# Substitutions in a minibinder against an ArsR-type helix-turn-helix protein

The binder covered a surface of helices, strands and adjoining loops on its target, an HTH arsR-type domain-containing protein from an Acidobacteriota bacterium. This patch combined aliphatic side chains with small polar groups and positively charged arginines. The 64-residue minibinder met it with its second and third helices.

Target sequence: MHENESTAHKVGSSLNAHQRAAAFPARERPTRVHNVRRKTTLKRPRPAGAAETAKAENRICEMQVRICKALANTTRLRMLDLLGKKAYTVSGLQAELGVPLANVSVQLATLRSAGVVVTEKKGRQVYCSLALPEVRQACHFIRQVLKAQVRKTQSLHI

Starting binder sequence: ESKKEELLEEFKEYAKDAEEKGKEKMMEMMQKLIDKFEKEYEDSEDDFEEFLIDLNDIYIEAFQ

Folding the sequences together gives this model.
């Protein structure tokens, strides 16, 4: 078991942490200039906003990676397909998947930790379900990508 | 009921060094406790499902 680094270090990725630009300092020298005299090394200062924007975009991708990692497992994808149809108890998931209960439980924990599955008590039973309808849509579109790939490789005889 | 709590406490104690043990050993212990619960109880399905979720909660907390 050698990798979990993905989860622990992405916790601090609030999207708007230090991304908010400060006001411009008014005191630098001017500016805007096309300095063509040194065509050979025409380095212009870059706006600070470009670096901050790139950092913000990277943080969003890191958050997407955490969700993608939760989806990147055959048993977990099968669980998400089942949960897209209805809620299940853990034993109900196990009956459909045919793997040991502890395996179901570990995969469920991964999905719960990523925020794509939740549990809820209904009376005396505890049910698992998708946290958001967007989870079902994401799984569907991943299947559509696969279907398109298959069509592309099979359409040799138009 | 009191046997369920004994098994949950056993798993909580085992989970104190979950990071050193790793997920595979944690899953193996979870399965042993599930098997023990099933062999020693003919309780309702409700009690078993609560036990499964309680083990799952302990596992999640152990790796946070």
């Amino acid at each position: 078991m050698h990798e979990n680094e993905s989860t622990a270090h992405k916790v601090g990725s609030s999207l708007n942490a230090h991304q908010r630009a400060a006001a411009f300092p008014a005191r630098e020298r001017p500016t805007r200039v096309h300095n063509v005299r040194r065509k050979t090394t025409l380095k212009r200062p870059r706006p600070a906003g470009a670096a901050e924007t790139a950092k913000a975009e990277n943080r969003i991708c890191e958050m997407q990676v955490r969700i993608c990692k939760a989806l990147a497992n055959t048993t977990r994808l099968r669980m998400l397909d089942l949960l897209g149809k209805k809620a299940y108890t853990v034993s109900g998931l196990q009956a459909e998947l045919g793997v040991p209960l502890a395996n179901v439980s570990v995969q469920l924990a991964t999905l719960r930790s990523a925020g794509v599955v939740v549990t809820e008590k209904k009376g005396r039973q505890v049910y698992c379900s998708l946290a958001l309808p967007e989870v079902r849509q994401a799984c569907h579109f991943i299947r559509q990508v696969l279907k398109a790939q298959v069509r592309k490789t099979q359409s040799l005889h138009i | 009921e009191s046997k369920k709590e004994e098994l949950l406490e056993e798993f909580k104690e085992y989970a104190k060094d979950a990071e050193e043990k790793g997920k595979e050993k944690m899953m193996e212990m979870m399965q042993k406790l599930i098997d023990k619960f099933e062999k020693e109880y003919e309780d309702s399905e409700d009690d078993f499902e609560e036990f499964l979720i309680d083990l799952n909660d302990i596992y999640i907390e152990a790796f946070q």

All structures were computed, and every change in binding reflects a model's assessment of the interface rather than a measurement. Each mutant was made from, and compared with, the working design, meaning the best design up to that point. Substitutions always refer to the binder.

## 1. L52K

L52, in the third helix, rested against target V90 and L101 and was replaced by lysine. Predicted affinity decreased sharply, and the mutant could not be placed reliably on the target. The likely cause was the cost of burying a charge between hydrophobic side chains.

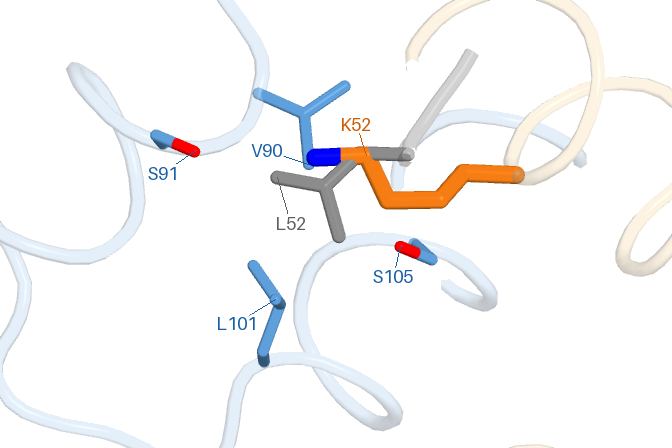
L52K beside target V90, S91, L101 and S105, with the old side chain in gray, the new one in orange and target residues in blue. The close-ups each come from a single predicted structure, whose polar contacts are dashed; the text goes by what most predictions agree on, which may be fewer bonds.

## 2. E49V + I53V

Valine replaced both E49, which touched target T89 and hydrogen-bonded to the V90 and S91 backbone and the S91 side chain, and I53, which contacted V90 and V126. The mutant ranked far lower. No dependable binding mode emerged. Valine cannot reproduce the glutamate's hydrogen bonds, although shortening I53 may also have mattered.

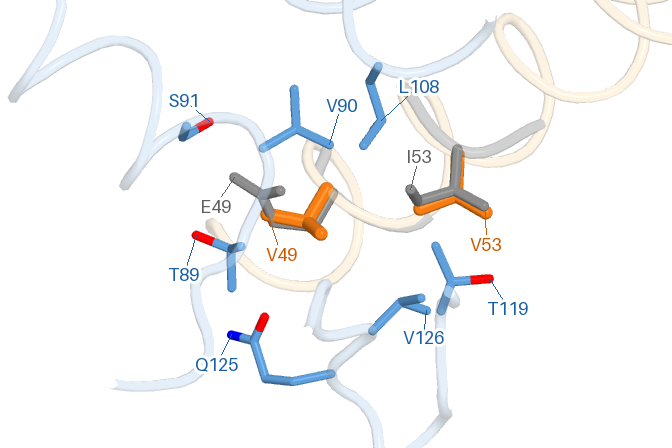
E49V + I53V overlaid on the earlier pose, near target T89, V90, S91 and V126.

## 3. E50D + N56W

E50 only grazed target R124, whereas N56 hydrogen-bonded to S105 and R112 and lay against A109. Changing them to aspartate and tryptophan brought a large predicted loss. The binder's position became uncertain, plausibly because the bulky indole did not fit the asparagine's partly polar site, though E50D was not tested separately.

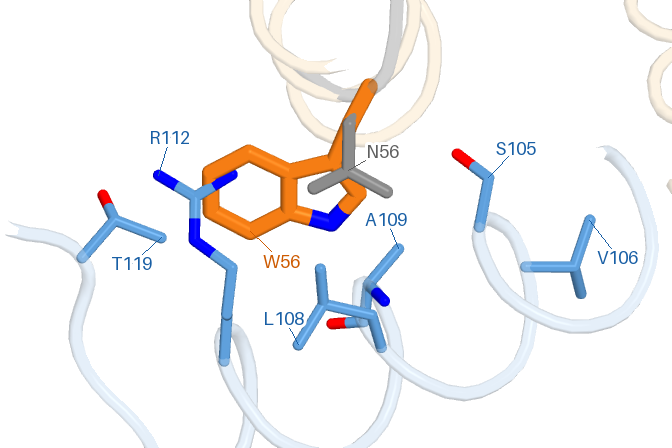
N56W overlaid on the earlier pose, near target S105, L108, A109 and R112.

## 4. M27A + N56E

Alanine replaced M27, which covered target A102, N103 and V106 from the second helix, and glutamate replaced N56, the partner of S105 and R112. The modelled interface deteriorated severely, leaving no trustworthy contacts to inspect. Alanine may have offered too little packing surface, but the two effects could not be separated.

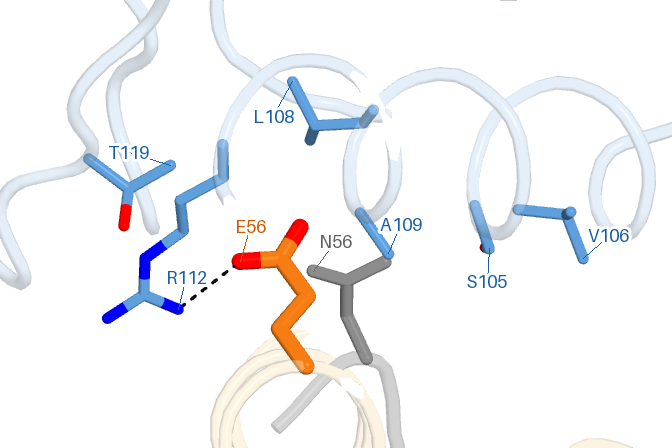
N56E with target S105, V106, L108, A109 and R112.

## 5. Q31L + D57E

Q31, which touched target A102 and hydrogen-bonded to its backbone, became leucine, while D57, salt-bridged to R112, became glutamate. The pair was expected to reduce affinity greatly, and no convincing complex was obtained. Leucine's inability to form that hydrogen bond, or a poorer fit of the longer acid, could have been responsible.

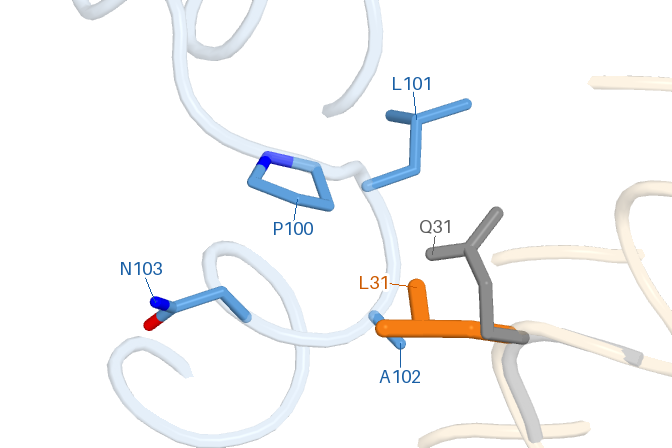
Q31L overlaid on the earlier pose, near target P100, L101, A102 and N103.

## 6. M27E + I60A

Glutamate replaced M27 against target A102, N103 and V106, and alanine replaced I60 against A109 and R112. Predicted affinity increased, and this mutant succeeded the starting sequence as the working design.

E27 kept the methionine's contacts and added a hydrogen bond to N103, while A60 only brushed A109 and S113. Elsewhere, binder M30 reached target V106, and binder N56 lost its bond to the S105 side chain. The glutamate's combination of packing and polar contact may have outweighed these losses.

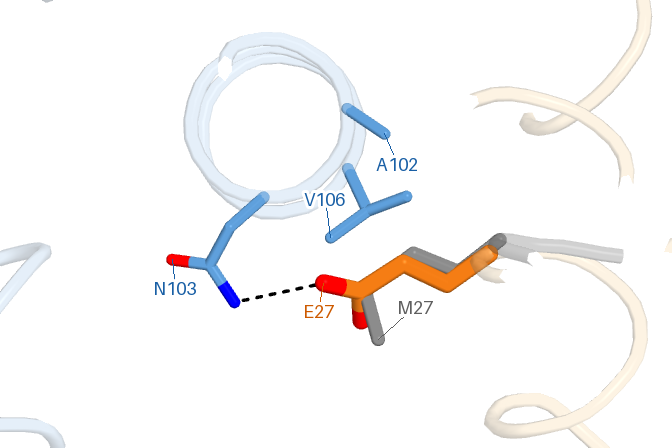
M27E with target A102, N103 and V106.

## 7. E1M + A60I

E1, a loop residue without lasting target contact, became methionine, and A60, at the edge of contact with target A109 and S113, reverted to isoleucine. The modelled interface improved, and both substitutions were carried forward alongside E27.

I60 again lay against A109 and R112, and N56 regained its bond to the S105 side chain, although M30 left V106. Because M1 made no steady contact either, the restored isoleucine was the likelier contributor.

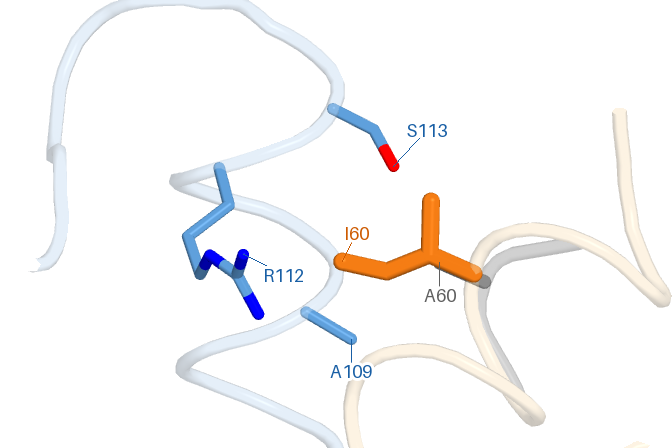
A60I with target A109, R112 and S113.

## 8. E27V + F48Y

Valine replaced E27, which contacted target A102 and V106 and hydrogen-bonded to N103, and tyrosine replaced F48, a neighbour of target L101. A large predicted loss followed. V27 retained A102 and V106 but no longer reached N103, while Y48 still touched L101. Either leaving N103 uncovered or bringing a hydroxyl into hydrophobic surroundings might explain the decline.

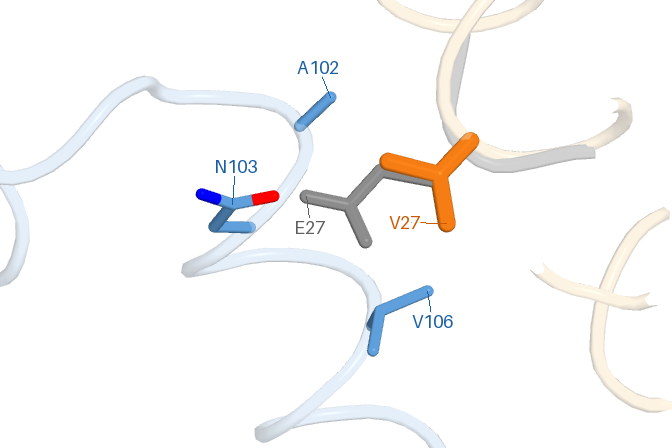
E27V with target A102, N103 and V106.

## 9. Q31F + E49S

Both original residues hydrogen-bonded to the target's main chain, Q31 at A102 and E49 at V90 and S91. With phenylalanine and serine in their places, the mutant ranked far below the working design. Its orientation on the target was unresolved. Phenylalanine lacks a polar group and serine was probably too short, so both anchors may have been lost.

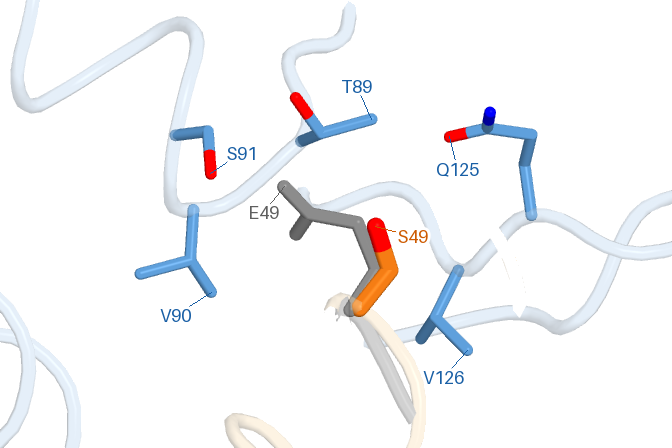
E49S overlaid on the earlier pose, near target T89, V90 and S91.

## 10. E27Q + D46S

Two acids were neutralized: E27, hydrogen-bonded to target N103, and D46, which formed a salt bridge with R124 and a hydrogen bond with Q125. Predicted affinity decreased. Q27 preserved the packing but not the bond to N103, and S46 hydrogen-bonded to R124 while losing Q125. Weaker polar pairing at either site was a possible cause.

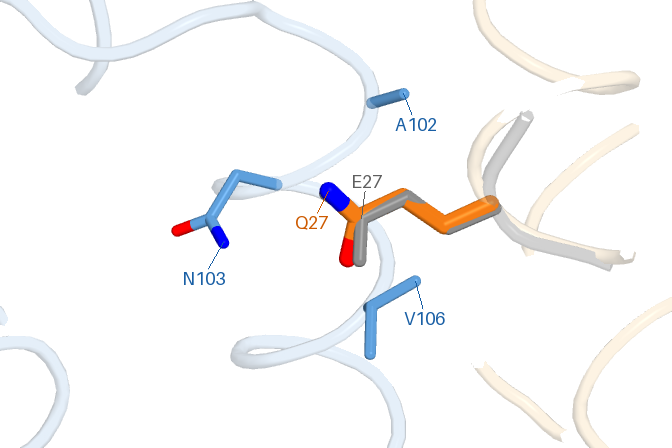
E27Q with target A102, N103 and V106.

## 11. L52V + N56E

L52, against target V90 and L101, was shortened to valine, and N56, bonded to S105 and R112, became glutamate. Predicted affinity was essentially unchanged, and the working design was retained.

V52 kept both hydrophobic partners. E56 hydrogen-bonded to S105, lay along S105, L108 and A109, and formed a salt bridge with R112, while M30 gained V106. These contacts may have offset a cost of the smaller valine. Glutamate was thus tolerable here, which cast suspicion on M27A in mutant 4, although the backgrounds differed.

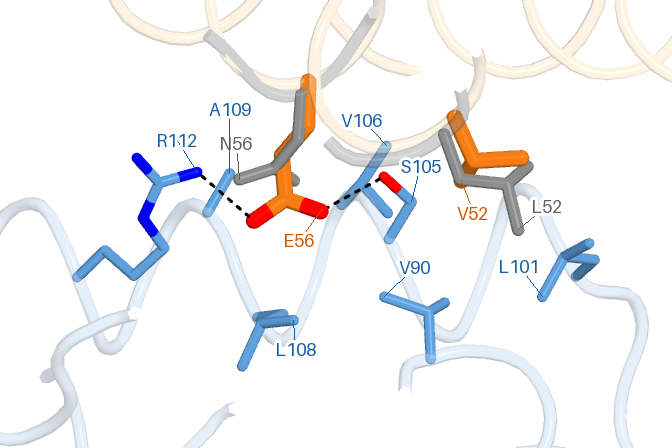
L52V + N56E with target V90, L101, S105, L108, A109 and R112.

## 12. L52V + D57N

The same shortening of L52, beside target V90 and L101, was combined with asparagine in place of D57, the salt-bridge partner of R112. This mutant ranked lower. V52 again kept its neighbours, but N57 offered R112 only a neutral hydrogen bond. The missing charge pair, perhaps with an uncompensated cost of valine, probably accounted for the difference.

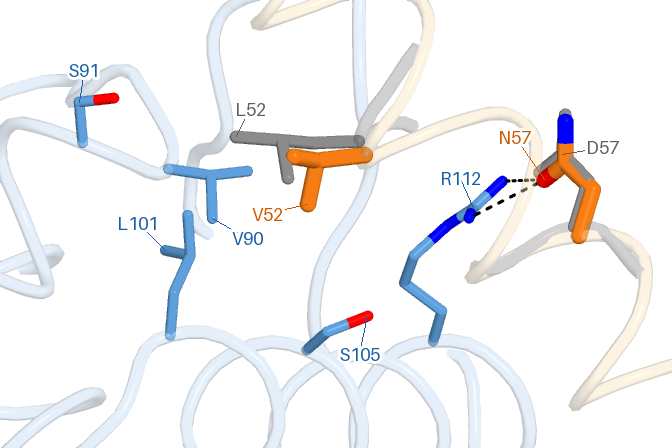
L52V + D57N with target V90, S91, L101, S105 and R112.

## 13. D47L

D47, in the third helix but without persistent target contact, was changed to leucine. The modelled interface neither improved nor deteriorated appreciably, and the substitution was not kept. L47 likewise failed to engage the target, which presumably explained the indifference to its chemistry.

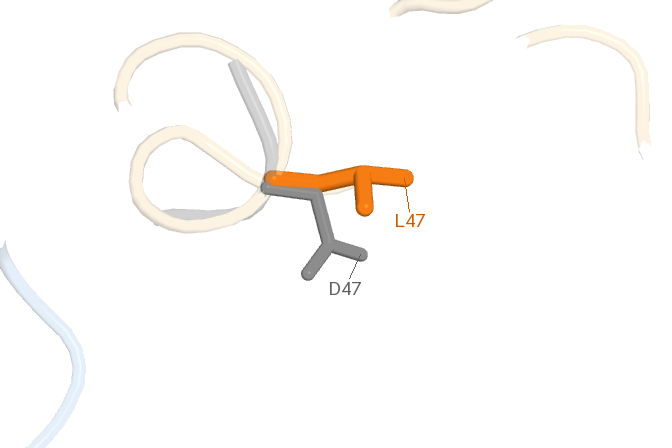
D47L, with no target residue near enough to be drawn.

## 14. N56Q

N56, hydrogen-bonded to target S105 and R112 and touching A109, was lengthened by one methylene to glutamine. The result was a predicted gain, and Q56 entered the working design.

Q56 kept a hydrogen bond to R112, gave up those to S105, and lay against S105, L108 and A109. Binder M30 and I60 also picked up target V106 and S113, respectively. The longer, flexible amide apparently provided broader packing while still satisfying the arginine.

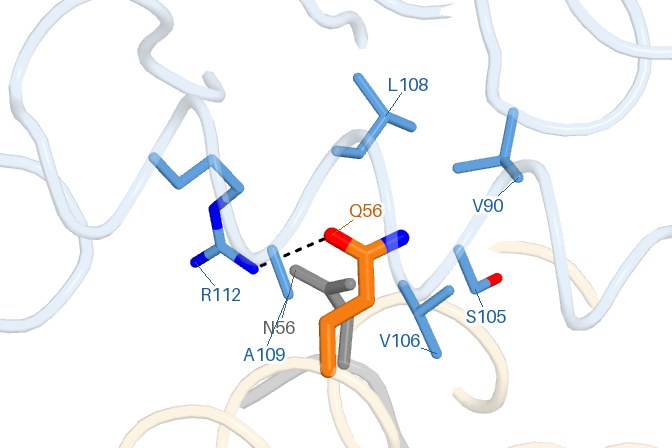
N56Q with target S105, V106, L108, A109 and R112.

## 15. E27D + E50R

E27, spanning target A102, N103 and V106, was shortened to aspartate, and E50, now salt-bridged to target K121, became arginine. Predicted affinity fell steeply.

D27 reached only V106, and R50 placed its positive charge beside K121. M30 shifted from A102 to S105, and Q31 lost its backbone bond to A102. Both charge repulsion and a loosened second helix probably contributed.

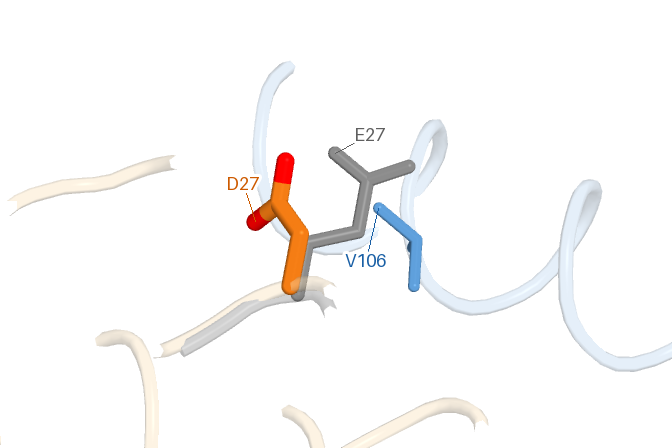
E27D near target V106, with the earlier binder overlaid on the new pose.

## 16. Q31N + L52V

Q31, bonded to the backbone of target A102, and L52, against V90 and L101, were each shortened by one carbon. Together the substitutions were expected to reduce affinity substantially.

N31 touched A102 without the hydrogen bond, V52 lost L101, and E27 withdrew from A102 and N103. E49 and Q56 gained contacts, evidently without compensating. The shorter side chains seemed unable to hold the target's L101–N103 segment.

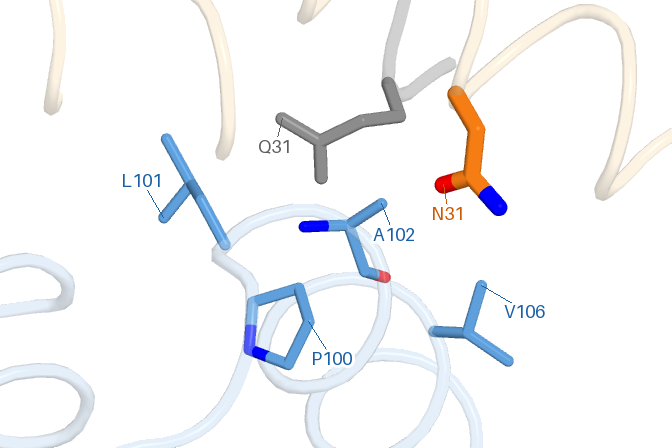
Q31N with target P100, L101, A102 and V106.

## 17. E27T + D46H

Threonine replaced E27, hydrogen-bonded to target N103, and histidine replaced D46, paired with R124 and Q125. The mutant ranked about level with the working design and was not adopted.

T27 covered A102, N103 and V106 without the hydrogen bond, and H46 scarcely met R124. The contacts did not explain why these losses cost so little, but the result suggested that neither acid was indispensable.

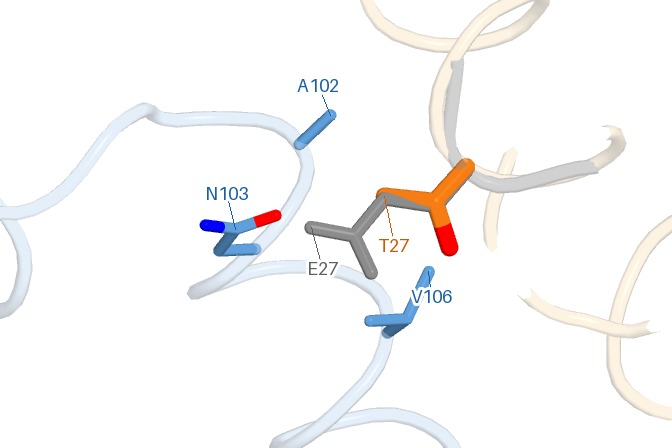
E27T with target A102, N103 and V106.

## The final design and what the predictions favored

The best design was mutant 14, which carried E1M + M27E + N56Q relative to the starting sequence and ranked far higher, with a confidently predicted interface.

Final binder sequence: MSKKEELLEEFKEYAKDAEEKGKEKMEEMMQKLIDKFEKEYEDSEDDFEEFLIDLQDIYIEAFQ

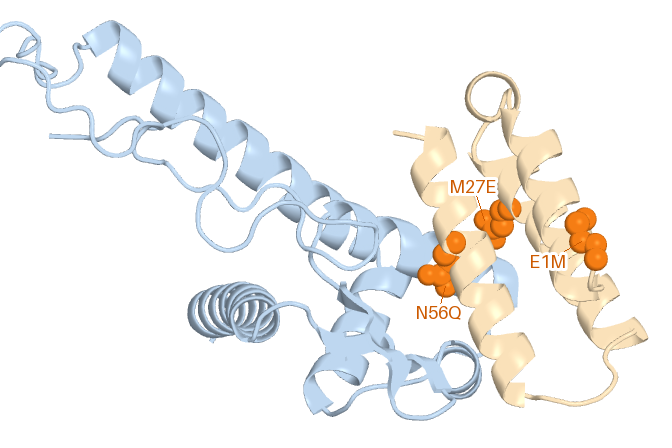
The final complex, with the target in pale blue, the binder in pale orange and the side chains of E1M + M27E + N56Q as orange spheres.

The predictions favored a hydrophobic centre: binder I34, F48 and L52 around target L101, L52 also on V90, I53 on V126, and M30, Y59 and I60 along the helix from A102 to S113. At position 60, isoleucine appeared preferable to alanine.

Around this centre, they favored polar side chains with sufficient reach. Glutamine at 56, lying along S105, L108 and A109 and bonding to R112, was the only gain isolated by a single substitution. Position 27 fared best when covering A102, N103 and V106, as glutamate did, with threonine a possible alternative. Q31 and E49 bonded to the target backbone, and every mutant altering either ranked far lower, though always with a second substitution. Acids at 46, 50 and 57 complemented target R124, K121 and R112, with D46 apparently replaceable.

The predictions argued most directly against lysine at 52. On the weaker evidence of paired substitutions, they also disfavored tryptophan at 56, a positive charge at 50, neutralizing 57, side chains at 27 that miss N103, and giving up the backbone hydrogen bonds of Q31 and E49.